Designing a nanobody against a SiaC family protein

The target is a SiaC family regulatory phosphoprotein domain-containing protein from Eubacteriales: MDIQFRYEKSERYSDDRIEVYANKANIGTLSTMAVAPDQLCWSPDTMTYNVKFQFRNEETFMAVVEELKRYKNEHGYKYLTIWTYNEGYASKLDRDMLERAGFKNLPDEHPACMFLE

The starting nanobody, numbered sequentially along its chain: QVQLVESGGGSVQPGGSLRLSCVVSGYTFSDFYVGWFRQVPGKGLEWVSGIFVAVSYSYYADSVKGRFTISQDNAKNTVYLQMNSLKPEDTAMYYCAAVRPNFETGRFERYWGKGTQVTVSS

Here is the predicted structure of the unmutated complex.
Amino acid sequence: MDIQFRYEKSERYSDDRIEVYANKANIGTLSTMAVAPDQLCWSPDTMTYNVKFQFRNEETFMAVVEELKRYKNEHGYKYLTIWTYNEGYASKLDRDMLERAGFKNLPDEHPACMFLE
Amino acid sequence: QVQLVESGGGSVQPGGSLRLSCVVSGYTFSDFYVGWFRQVPGKGLEWVSGIFVAVSYSYYADSVKGRFTISQDNAKNTVYLQMNSLKPEDTAMYYCAAVRPNFETGRFERYWGKGTQVTVSS
Repeated sequence: MDIQFRYEKSERYSDDRIEVYANKANIGTLSTMAVAPDQLCWSPDTMTYNVKFQFRNEETFMAVVEELKRYKNEHGYKYLTIWTYNEGYASKLDRDMLERAGFKNLPDEHPACMFLE
Repeated sequence: QVQLVESGGGSVQPGGSLRLSCVVSGYTFSDFYVGWFRQVPGKGLEWVSGIFVAVSYSYYADSVKGRFTISQDNAKNTVYLQMNSLKPEDTAMYYCAAVRPNFETGRFERYWGKGTQVTVSS
């Protein structure tokens, strides 16, 4: 499955809006926001990760994480921070994938927040 | 409607201390990341410190590490910036900013306070 991304170019909003495609078909959107000059934030257990149900799987999630890493590095952010409001969605399954991608717990080891340098 | 109100600014001699407050209203306080920014006239905004309220995770710009402490009081919907060992270069207008996801639109929203002046001079 070929996952592709298209960035919204509007200056109307203060966040970064991203369209997600699978095999050239739009499957949903996500949004991120820089909260500090070096810190890009995403909340995947909210509507800031909004893809069609049949694409809410490991392959799509990992592709999104890899794209956010690329975007972070291109724009000079030091950290990508995953912030969650629902521990179930940011559960062990997603956490194992994030750890393999290089994400670490915050220094206080709170399970609802991870970062990648 | 989300509103942020800063207070606690003032004048102090070098080496002195001030505590800034940012009262957040209009939405659930724990939904927010709250950051402090500062601006010297004629210069851009400089990020100072931020806190993820739900988990009390805080972090700092290198220029203020060890001197400034960000904290929260959930009962008062308030974020504090304790500024110790103040230097003349800390003189600026200080703004708090708050960020949350909009659970209906899926967009992040950012809100600003009006600012509070901090002046450090002999």

All structures and effects here are computational, so each verdict comes from a prediction and not an assay.

1. Does F103Y/R110Q make this nanobody a better binder? No, it is predicted to be a far worse one. In the binder's CDR3, Phe103 rests against target Thr46, whereas Tyr103 meets Pro44. Binder Gln110 keeps Arg110's contact with target Met33 but trades a hydrogen bond to the Ala34 backbone for one to Ser14. Either change could be responsible, and the starting design remains the parent.

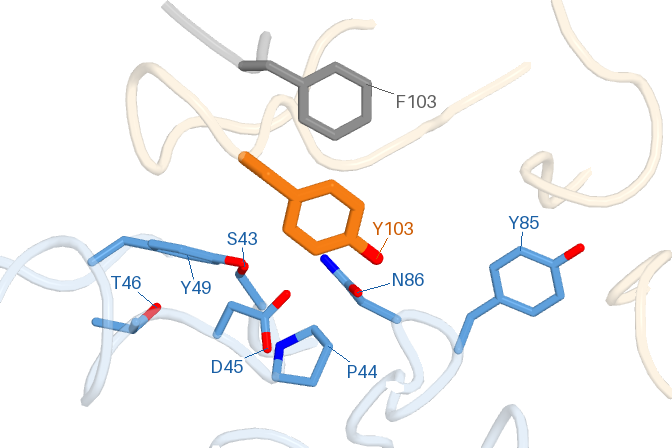
F103Y near target Pro44, Thr46 and Tyr85, with the old side chain gray, the new one orange and target residues blue. Throughout, dashed lines are the polar contacts of just the one model drawn; the text counts only contacts that most of the models share.

2. True or false: with R107D/R110W, the binder is not expected to bind as well as the parent. True, predicted binding is much weaker. Binder Arg107, in CDR3, forms salt bridges with target Glu8 and Asp15. Asp107 pairs with target Arg17 instead, but plausibly suits the acidic neighbors poorly. Binder Trp110 lies against target Tyr13 and Met33 without the Ala34 bond, and binder Phe108 loses touch with target Cys41 and Trp42.

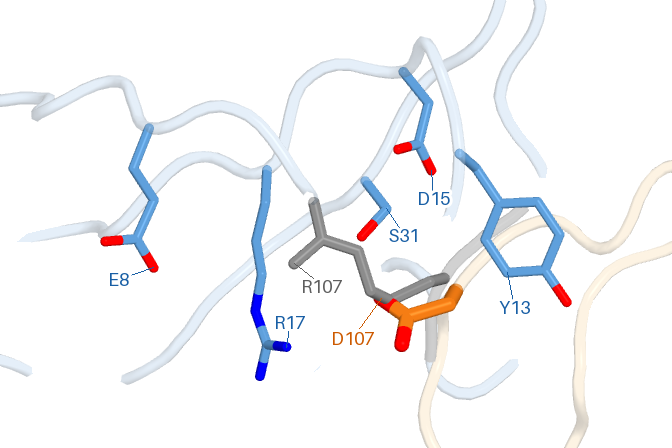
R107D among target Glu8, Tyr13, Asp15 and Arg17.

3. How does predicted binding shift, if at all, with Y57M/R107Y? It shifts sharply downward. In CDR2, Met57 keeps Tyr57's contact with target Leu106 but not with Pro107. Binder Tyr107 still lies against target Tyr13 and hydrogen-bonds to Arg17, yet a neutral ring cannot form the salt bridges to Glu8 and Asp15. The missing charge may matter, though the methionine could share the blame.

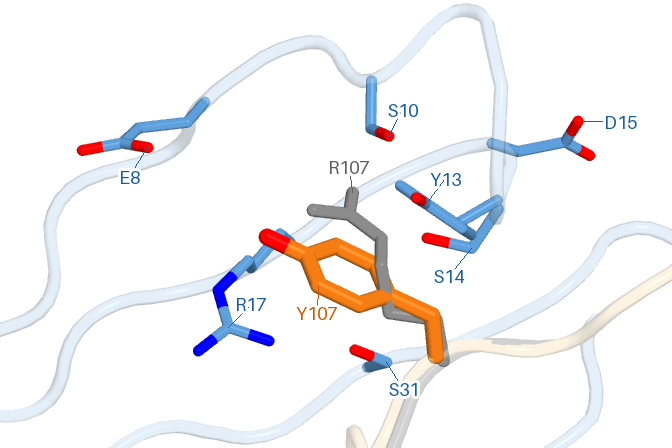
R107Y beside target Glu8, Tyr13, Asp15 and Arg17.

4. Does P101I/R110P hurt the binder's binding? Yes, badly, according to the prediction. Ile101 in CDR3 meets target Tyr85 just as Pro101 does. Binder Pro110 gives up target Met33 and Ala34 and only grazes Tyr13, while binder Arg107 loses its salt bridge to target Glu8. Proline restricts the backbone, so removing one and adding another may reshape the loop.

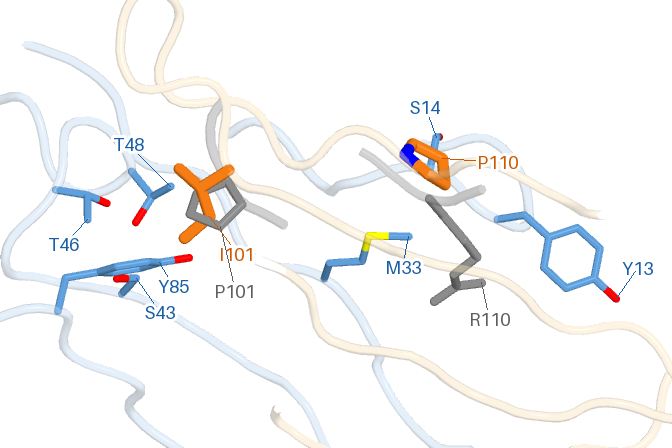
P101I/R110P with target Tyr13, Met33, Thr46 and Tyr85.

5. What happens to binding when the binder carries D31E/R110L? Predicted binding deteriorates. Glu31 in CDR1 preserves Asp31's backbone hydrogen bond to target Tyr85. Binder Leu110 still touches target Met33, but its side chain cannot hydrogen-bond to Ala34. Binder Tyr57, Val99 and Phe108 also lose contact with target Pro107, Val35 and Cys41, respectively, so the cost may be spread across the interface.

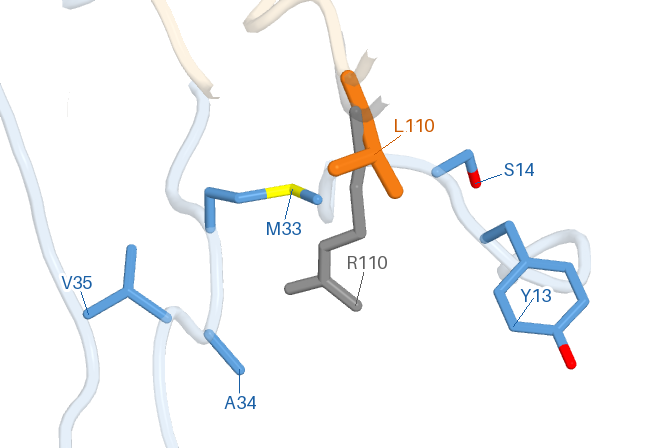
R110L near target Met33, Ala34 and Val35.

6. Is F52M/R107F likely to make the binder stickier toward the target? No, it is predicted to be far less sticky. In the parent, Phe52 of CDR2 sits against target Cys41, Thr81 and Trp83, and binder Arg107 pairs with target Glu8 and Asp15. The variant removes that ring and that charge together. It cannot be placed reliably on the target, so its contacts offer no explanation.

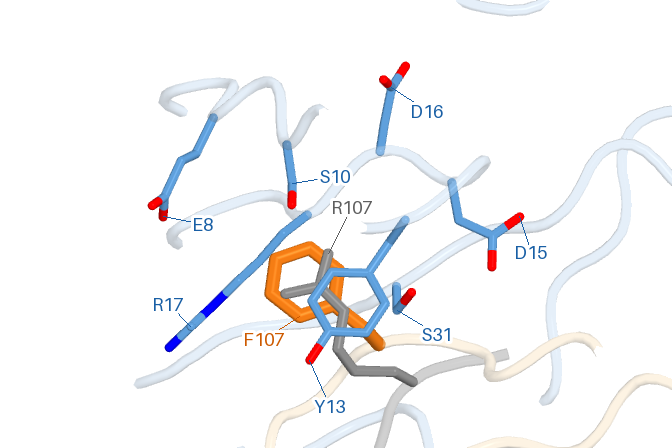
R107F with target Glu8, Tyr13, Asp15 and Arg17.

7. Does V55T/G106E make this a better binder? No, the prediction is much worse. The parent's Val55, in CDR2, touches target His110, and its Gly106, in CDR3, makes backbone hydrogen bonds to target Arg17 and Ser31. A long, charged side chain may be hard to fit where glycine lies so close. With no trustworthy placement for the variant, this remains a guess.

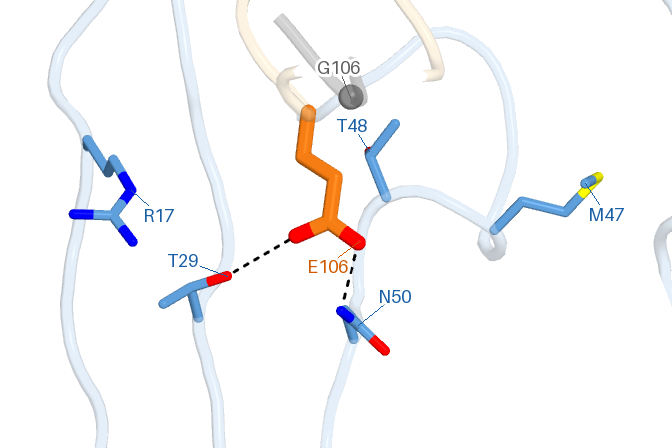
G106E near target Arg17, Met47, Thr48 and Asn50.

8. True or false: D31R/E109Y leaves the binder with weaker predicted binding than the parent. True, far weaker. Binder Asp31 bonds to target Tyr85 through its backbone, and Glu109 in CDR3 only brushes target Met33. The substitutions remove negative charge and add bulk, but those modest parental contacts do not explain so large a drop, and the variant's position is uncertain.

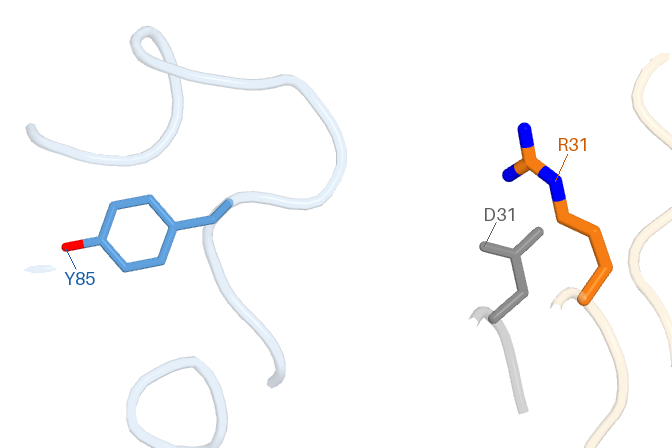
D31R beside target Tyr85.

9. Can you tell how predicted binding shifts with F103I/G106K/R107F/Q110 in place of Arg110, that is, F103I/G106K/R107F/R110Q? It shifts steeply downward. These CDR3 residues normally reach target Thr46, Arg17, Ser31, Glu8, Asp15 and Ala34. Again a long side chain replaces binder Gly106 and the charge of Arg107 disappears. No dependable arrangement of the complex emerges, and no single substitution can be blamed.

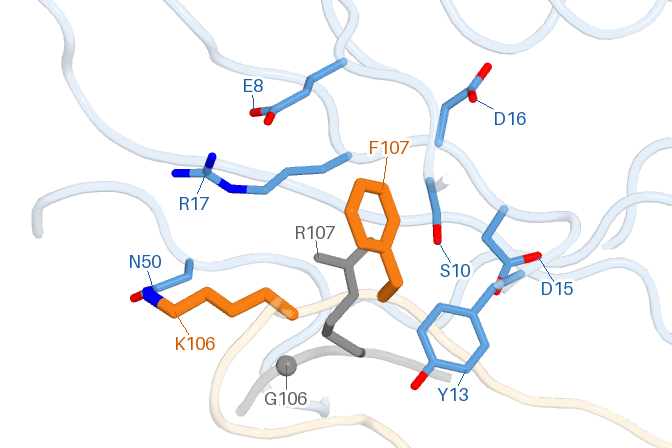
R107F and G106K with target Glu8, Asp15, Arg17 and Asn50.

10. Does A54Y/F103R/T105K/R110Q hurt binding? Yes, it is predicted to. In CDR2, Tyr54 reaches target His110 and Ala112 where alanine has no lasting contact. Binder Arg103 adds a salt bridge to target Glu87, and binder Gln110 bonds to target Ser14 instead of Ala34. However, the backbone hydrogen bonds from binder Thr105 to target Arg17 and from binder Gly106 to target Ser31 disappear, perhaps outweighing the gains. The starting design is still the parent.

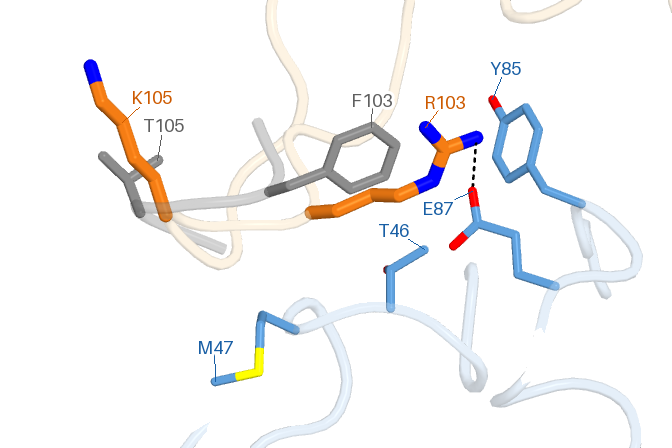
F103R and T105K with target Thr46, Met47, Tyr85 and Glu87.

11. What happens to binding when the binder carries A54R/V99I? Predicted binding improves. Unlike alanine, binder Arg54 reaches target Tyr85, lying against it and hydrogen-bonding to its backbone. Ile99 in CDR3 keeps valine's contacts with target Met33 and Val35, and its extra carbon may fill this nonpolar spot better. Either could supply the gain, which comes despite binder Tyr57 leaving target Pro107. This variant becomes the parent.

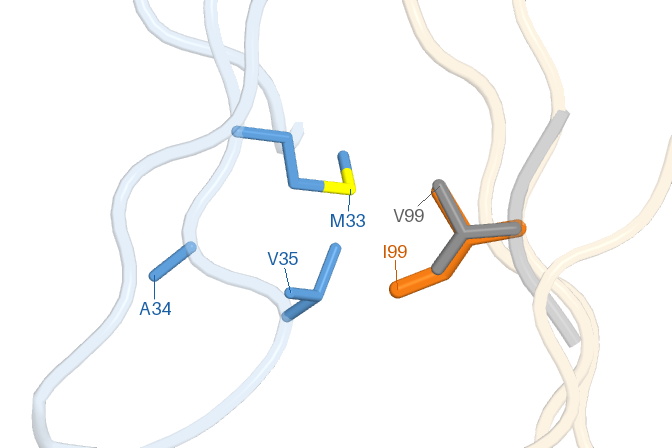
V99I next to target Met33, Ala34 and Val35.

12. Is Y33G/R110Q likely to make the binder stickier? Yes, it is predicted to be stickier. Tyr33 in CDR1 touches target Val35 and Trp83 and hydrogen-bonds to the Val35 backbone, while glycine only skims Trp83. Binder Tyr59 in CDR2 now takes over the Val35 bond and binder Tyr57 reaches target Phe115, suggesting that removing the ring lets CDR2 settle differently. Binder Gln110 rests on target Ser14 and Met33, so the lost Ala34 bond appears dispensable here. Both substitutions pass into the new parent.

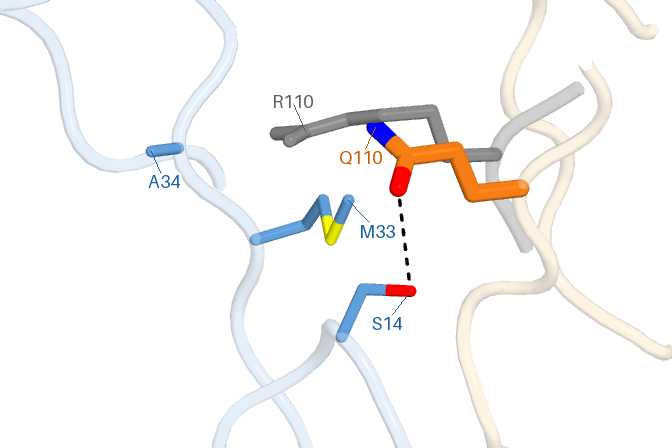
R110Q near target Ser14, Met33 and Ala34.

13. Does N102S/F103V/G106S/Q110R make this a better binder? Yes, by prediction it does. Within CDR3, Ser102 only brushes target Met47, as asparagine does, while Val103 exchanges Phe103's contacts with target Thr46 and Tyr85 for Met47. Binder Ser106 gives up glycine's backbone bonds but touches target Met47 and hydrogen-bonds to Asn50, perhaps fitting because it is small. Binder Arg110 restores the bond to target Ala34, and binder Phe108 switches its backbone bond from target Asp15 to Ser31. The credit cannot be divided, and the whole set is carried forward.

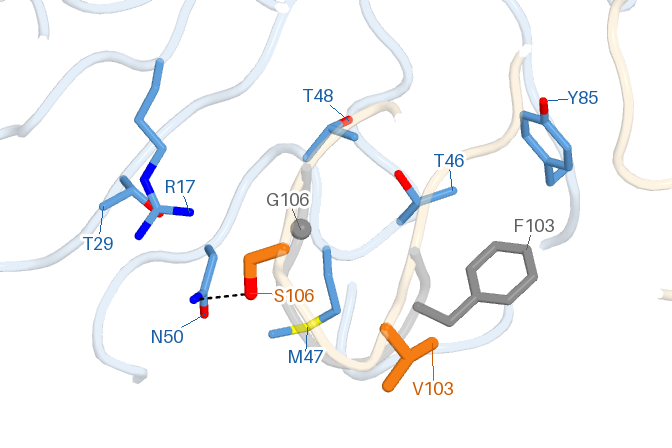
G106S and F103V with target Arg17, Thr46, Met47, Asn50 and Tyr85.

14. True or false: with F52R/R54A, the binder is not expected to bind as well as the parent. True, predicted binding falls a long way. The parent's Phe52 nestles against target Trp83, Tyr85 and Cys113, with its Arg54 also on Tyr85. A charge may suit this largely aromatic patch poorly, and alanine shortens the reach toward Tyr85. These are inferences, since the variant has no reliable modelled position.

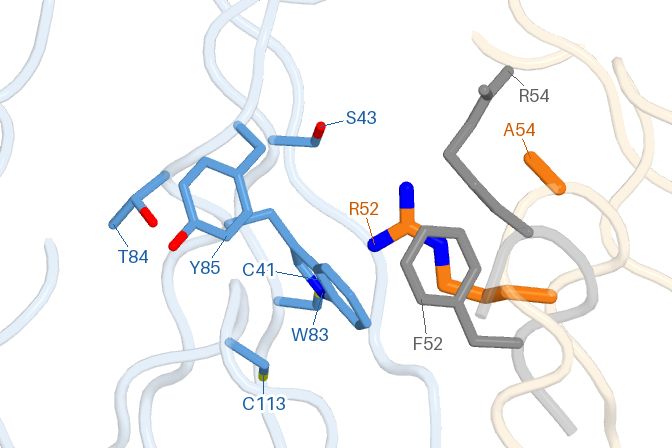
F52R/R54A with target Trp83, Tyr85 and Cys113.

15. How does predicted binding shift with R54D/I99V/S102N/V103Y? It drops steeply. In the parent, Arg54 meets target Tyr85, Ile99 meets target Met33 and Trp83, and Val103 meets target Met47. Binder Val99 and Asn102 are present in earlier parents, which casts some suspicion on the charge reversal at 54 or the bulky tyrosine at 103. The modelled complex is too uncertain to settle the matter.

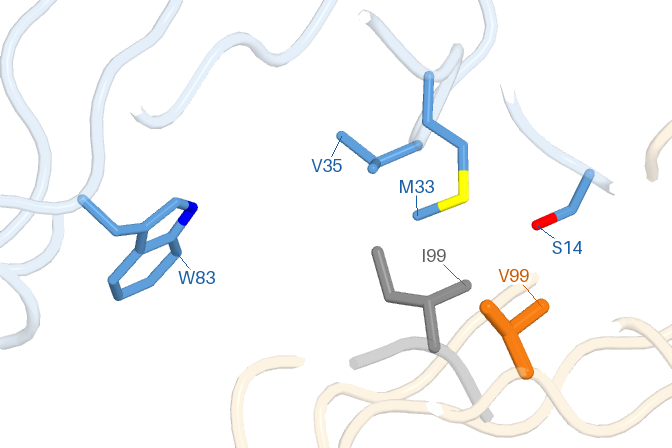
I99V near target Met33, Val35 and Trp83.

16. Does F52I/R107S hurt binding? Yes, it is predicted to hurt severely. Binder Ile52 keeps target Trp83 but loses Tyr85 and Cys113, which the broader phenylalanine ring reaches. Binder Ser107 makes only glancing contacts and cannot form salt bridges with target Glu8 and Asp15. Both changes plausibly cost something, and the parent is retained.

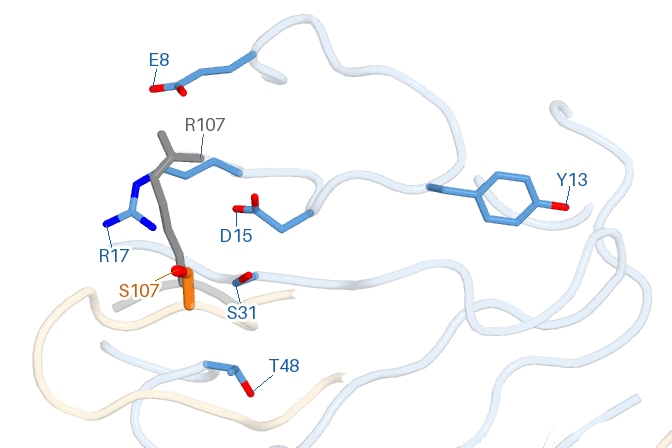
R107S among target Glu8, Asp15, Arg17, Ser31 and Thr48.

The best design is the one from trial 13. It differs from the start by Y33G/A54R/V99I/N102S/F103V/G106S and is predicted to bind far better, with a confidently modelled interface: QVQLVESGGGSVQPGGSLRLSCVVSGYTFSDFGVGWFRQVPGKGLEWVSGIFVRVSYSYYADSVKGRFTISQDNAKNTVYLQMNSLKPEDTAMYYCAAIRPSVETSRFERYWGKGTQVTVSS

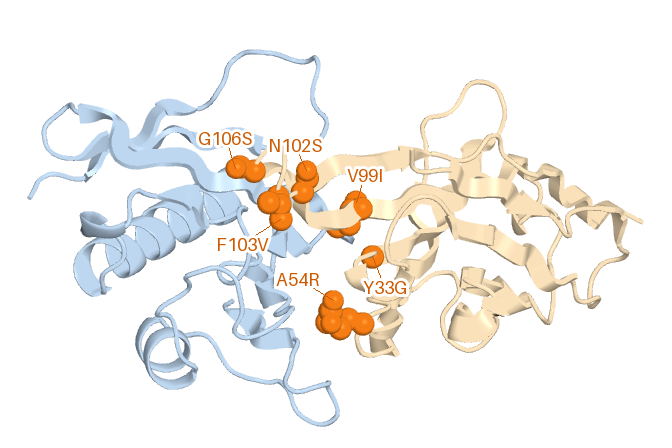
The whole final complex, with the target pale blue, the binder pale orange and side chains that differ from the start as orange spheres.

What does this target want from a binder? The predictions favor arginine at binder position 107, pairing with target Glu8 and Asp15 despite the nearby Arg17, and phenylalanine at 52, against target Trp83, Tyr85 and Cys113. Every variant replacing either fares far worse, though always with other substitutions present. Binder Phe108, never varied, covers target Ser31 to Met33, Cys41, Trp42 and Thr48, while binder Thr105 holds target Arg17 through its backbone.

Around this core, the predictions favor binder Arg54 on target Tyr85, nonpolar Ile99 on target Met33 and Trp83, and compact Val103 and Ser106 by target Met47, with the serine bonding to Asn50. They also favor glycine at binder position 33, with binder Tyr59 bonding to target Val35. Binder position 110 can take arginine or, in the right setting, glutamine. The predictions argue against losing the charge at 107, replacing the ring at 52, or putting long, charged side chains at 106. Since no substitution is tested alone, these preferences are best supported as a combination.